# A minibinder against pyridoxamine 5'-phosphate oxidase

Our starting design was a 64-residue minibinder that lay with its first helix across the target, pyridoxamine 5'-phosphate oxidase from Actinomycetes, and its C-terminal loop tucked alongside. Every structure and change in binding here was computed, and none was measured.

Target sequence: MDLDQARDVLRSQHRAVFSAMKSDGTPSMSPVLVALDDNGDVLVSTRATAYKTKQVQRDPRVWLCVLPDSFFGRWIQIAGTATVVPLPEAMDLLVAYYRTISGEHPDWNEYRASMEREQRVVLRIALTGAGPDRTG

Starting design: MEFSELDFNKIWFVLADKHEKIEEGVEGADEIGQDLLNKTLKAKTDEEFDKAYNEFKKRFGFSM

Near the beginning of that helix, binder E5, F8 and N9 gathered around target R15. In the middle, binder W12, F13, L15 and A16 covered a strand carrying target P31 and L33. At the far end, binder glutamates met the target between T46 and K52, while the tail reached target Y98, I101 and E118. Substitutions always refer to the binder, and each mutant was built on the running best, initially this design.

## Along the first helix

Let's begin with N9I+E24D. Binder N9 had hydrogen-bonded to target R15 and rested on L33 and I101, while E24 made a salt bridge to target R47 and hydrogen bonds to T49 and the A50 backbone. The mutant underperformed badly in silico and could not be placed reliably. Isoleucine lacks a hydrogen-bonding side chain and aspartate has a shorter reach, so either could have been responsible.

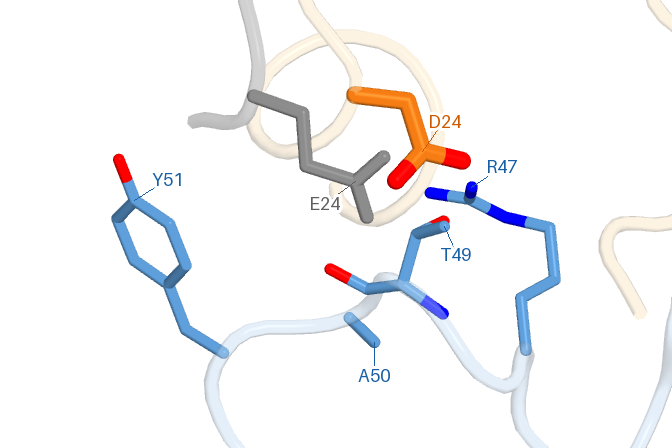
E24D is laid onto the earlier pose near target R47, T49 and A50, with the old side chain gray, the new one orange and target residues blue. Here and below, any dashes link polar atoms that lie close in one sampled model; only those that persist from model to model count as bonds in the text.

In D17L+E20N, binder D17 had sat near the like-charged target E118, and E20 had formed salt bridges with target R47 and K52 and a hydrogen bond to T46. This pair was far inferior by the score, with no dependable binding geometry. Losing the charge of E20 plausibly outweighed any relief from repulsion.

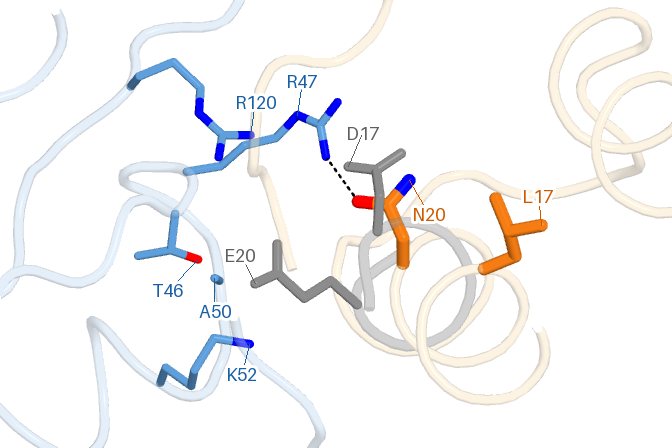
D17L+E20N is shown with target T46, R47, K52 and R120.

E23W+E24W replaced the glutamate lying against target Y51 and its neighbor paired with target R47. It was predicted to destabilize the complex greatly, and no trustworthy arrangement emerged. Bulky, neutral rings probably suited this polar, positively charged patch poorly.

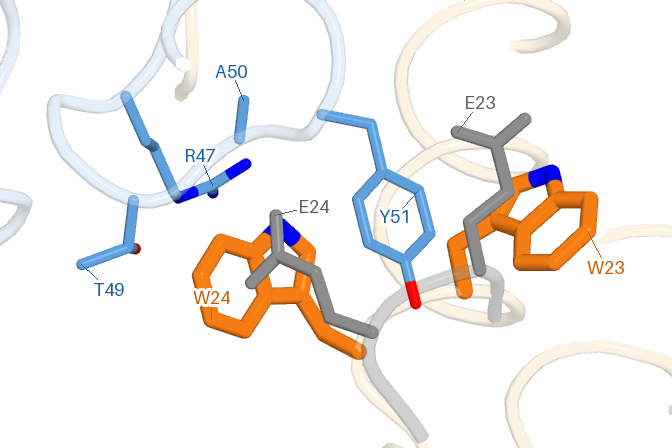
E23W+E24W appears beside target R47, T49, A50 and Y51.

Now consider K21E, which reversed the charge of a lysine that only grazed target R47. It underperformed by a wide margin in silico, leaving the pose uncertain. The contacts do not explain this, since glutamate should attract arginine. Perhaps more negative charge among binder D17, E20 and E24 unsettled the helix.

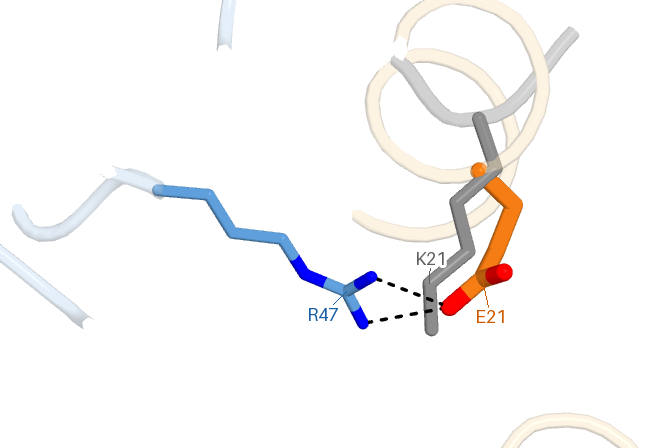
K21E is shown next to target R47.

N9Y+E24T returned to the residues that had bonded to target R15 and R47. The result was far inferior by the score, without a convincing placement. Tyrosine may have crowded its site, and threonine could not supply a salt bridge, but their effects were not separated.

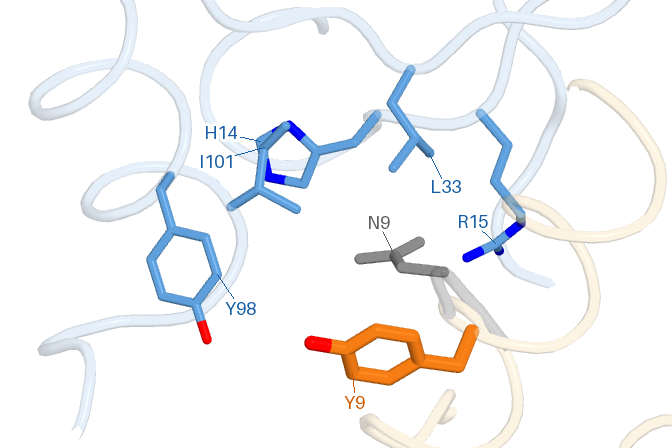
N9Y is overlaid on the earlier pose among target H14, R15, L33 and I101.

F8P exchanged a ring that had leaned on target R15 for proline, and was predicted to destabilize the complex. Proline still touched R15, but binder E5 lost target R15 and D69, and binder L6 left target S102. Lacking a backbone amide hydrogen, proline likely distorted the start of the helix.

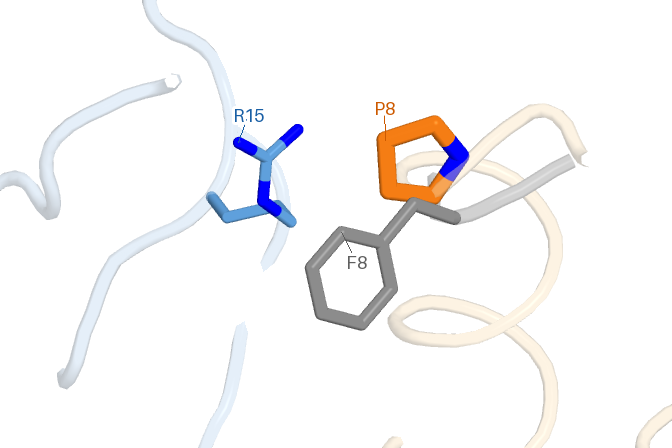
F8P is drawn against target R15.

Next came E5R+F13V. Binder E5 had paired with target R15 while lying near the acidic D69, and F13 had covered target L33 and R120. The mutant underperformed in silico, so the start remained the running best. The arginine found no lasting partner, and the valine reached only L33. Repulsion from R15 or reduced packing could account for the loss.

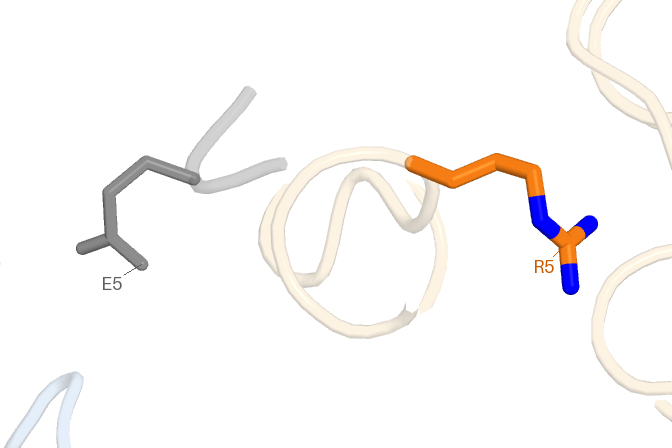
E5R is shown with the old binder laid onto the new pose and no target residue near enough to draw.

## The C-terminal tail and the helix beside it

In F8L+M64L, binder F8 had rested on target R15, and M64 had nestled among target L33, Y98 and I101, with a backbone hydrogen bond to S45. This mutant outperformed the start in silico and became the running best. L8 kept the R15 contact, whereas L64 retained only L33 and Y98. Binder E5 and L6 also lost their partners, so the contacts offer no clear reason for the gain. Leucine's preference for helices may have helped at position 8.

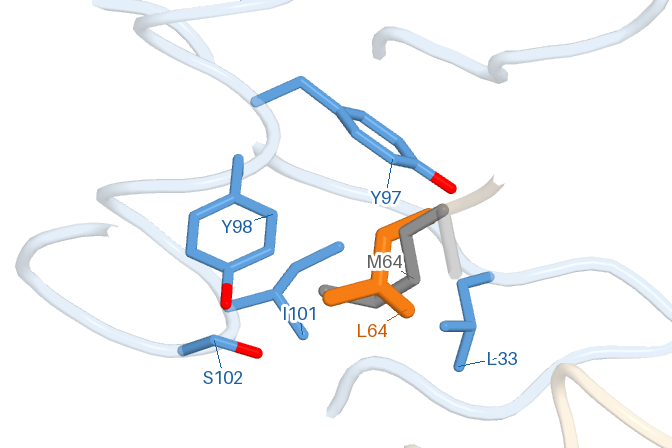
M64L is shown among target L33, Y97, Y98, I101 and S102.

L8I+F60P altered that leucine on target R15, along with a third-helix phenylalanine that just brushed target E118. A large destabilization of the complex was predicted, and the binder had no settled position. Both proline and beta-branched isoleucine suit helices less well than leucine does, so the fold may have suffered.

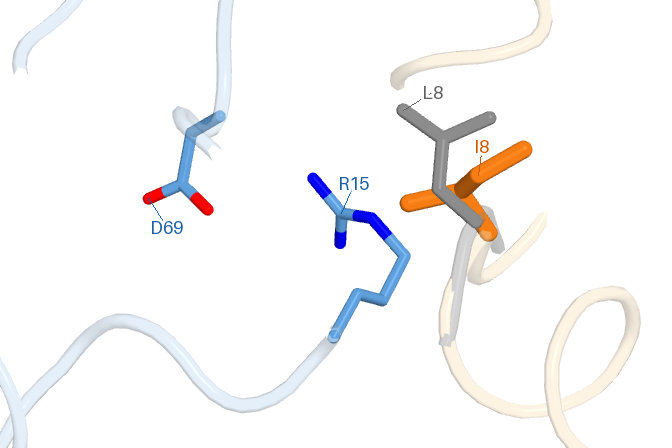
L8I appears with target R15 and D69.

For H19Y+L64V, binder H19 had lain against target S30 and P31, and L64 against target L33 and Y98. The mutant was far inferior by the score, and its contacts could not be assigned with confidence. Tyrosine may have been too large for its site, or valine too short.

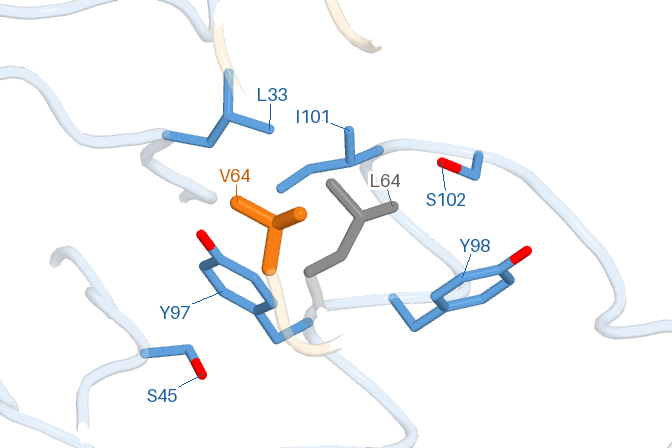
L64V is shown near target L33, S45, Y98 and I101.

E20N+L64N put asparagine in place of both the glutamate engaging target T46, R47 and K52 and the leucine on target L33 and Y98. It underperformed in silico. N20 made just a hydrogen bond to K52, and N64 scarcely reached Y98. Weaker charge pairing and poorer hydrophobic packing were both plausible causes.

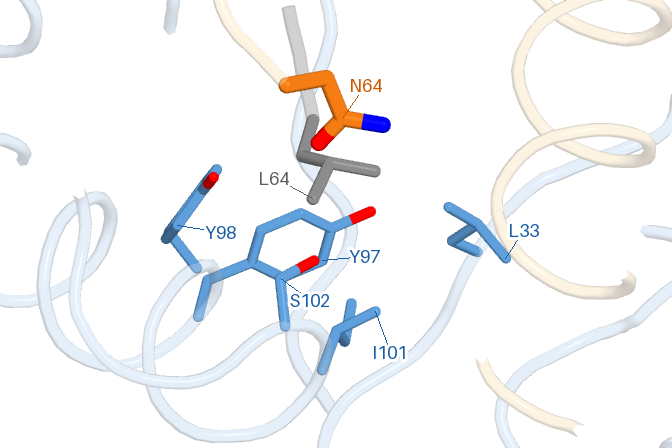
L64N is drawn with target L33, Y98 and I101.

F62V changed a tail residue that, in the running best, touched target M115 and made a backbone hydrogen bond to target E118. It was predicted to stabilize the complex and was carried forward. Valine packed against E118, while binder E24 stopped packing against target T49. This substitution came alone, so the gain belonged to it, perhaps because a compact side chain let the tail settle more easily.

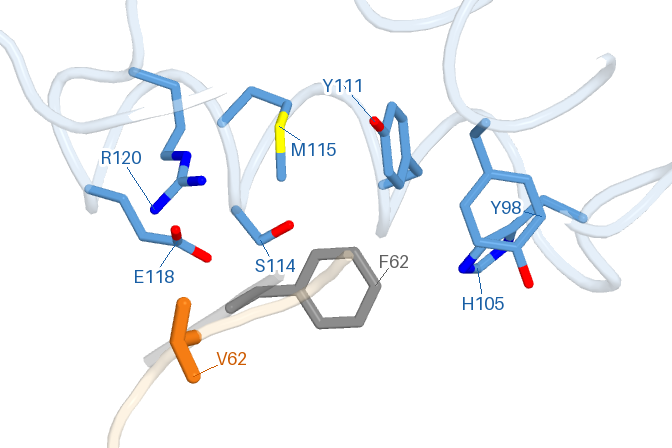
F62V is shown beside target Y111, S114, M115 and E118.

With N9W, we are back at the asparagine bonded to target R15, now also enclosed by target H14, L33 and I101. The mutant underperformed severely in silico and gave no reliable pose. Like isoleucine and tyrosine before it, tryptophan removed a small amide, suggesting that this site favored a compact, polar side chain.

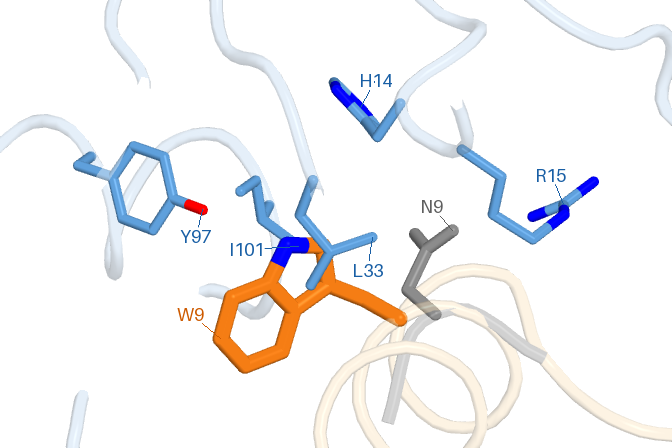
N9W is superimposed on the earlier pose near target H14, R15, L33 and I101.

E5K+L64M changed a glutamate that by now had no steady partner, and the leucine on target L33 and Y98. It was superior by the score and became the running best. K5 formed a salt bridge with target D69 and hydrogen-bonded to the target S12 backbone, while M64 regained target I101. Either could have helped. Positive charge alone may not suffice at position 5, since arginine had found no partner there, though in a different background.

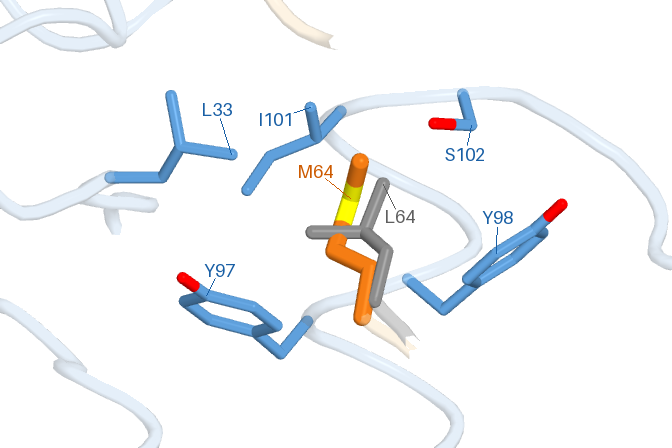
L64M appears among target L33, Y98, I101 and S102.

In V62N+S63F, both original residues had engaged target E118, V62 through packing and S63 through a backbone hydrogen bond. The pair was predicted to destabilize the complex strongly. N62 still touched E118, and F63 lay against target H105, E110 and S114, but the backbone bond was gone. That loss, or a ring placed on a polar surface, may have outweighed the added contacts.

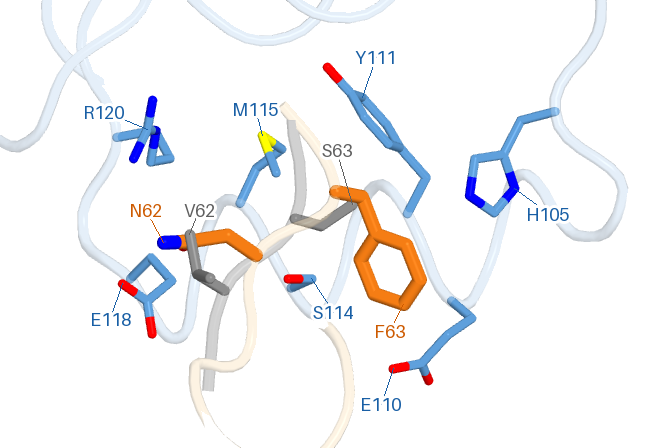
V62N+S63F is shown with target H105, E110, S114 and E118.

## The center of the interface and the second helix

W12R replaced a tryptophan that had packed against target R15, A16, P31, L33 and L67 and hydrogen-bonded to the backbone of target A16 and V32. It was far inferior by the score, with no credible placement. Arginine probably could not fill this site as the broad ring had, and it would have brought positive charge near R15.

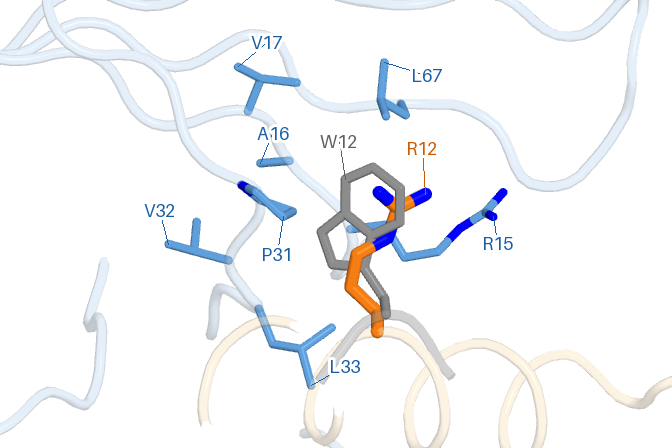
W12R is drawn among target R15, A16, P31, V32, L33 and L67.

T40M changed a second-helix threonine with no persistent target contact. The mutant outperformed the running best in silico and was kept. Methionine made no steady contact either, but binder S63 gained packing on target Y111 and a hydrogen bond to target S114. The effect was presumably indirect, perhaps through a firmer helix that helped position the tail.

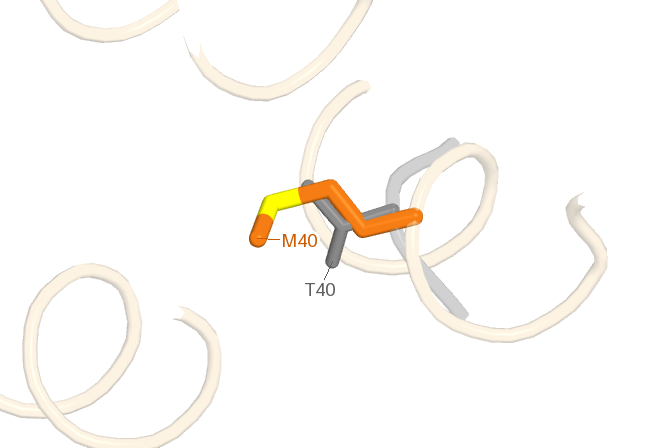
T40M is shown with no target residue close enough to draw.

## The interface as a whole

The overall best design carried E5K+F8L+T40M+F62V, with methionine restored at position 64. It was far superior to the start by the score, and its interface was predicted with confidence.

Final design: MEFSKLDLNKIWFVLADKHEKIEEGVEGADEIGQDLLNKMLKAKTDEEFDKAYNEFKKRFGVSM

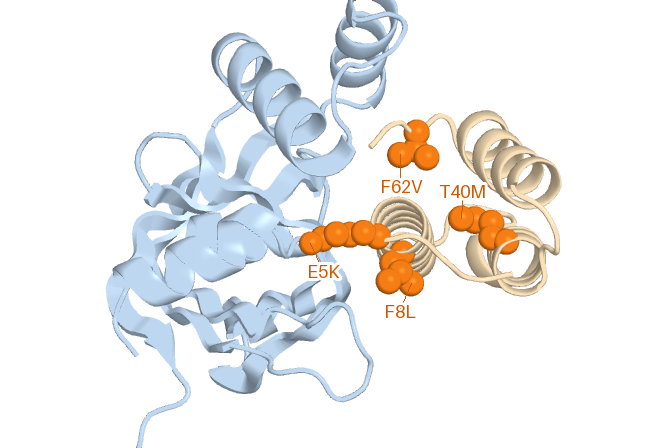
The final complex is shown with the target pale blue, the binder pale orange and the side chains of E5K+F8L+T40M+F62V as orange spheres.

So what does this target want from a binder? At the center, the predictions favor tryptophan at binder position 12, combining broad packing around target P31 and L33 with backbone hydrogen bonding, and a small amide at position 9 for target R15. They favor glutamates at 20 and 24, facing the basic patch of target R47 and K52, lysine at 5 for target D69, and leucine at 8, although these preferences rest on paired substitutions.

In the tail, they favor compact valine at 62, serine at 63, and methionine or leucine at 64 against target L33 and Y98. Methionine at 40 appears to help from outside the interface. The predictions argue against proline in the helices, bulky rings at 9, arginine at 12, glutamate at 21, and shortening or neutralizing the glutamates that reach target R47.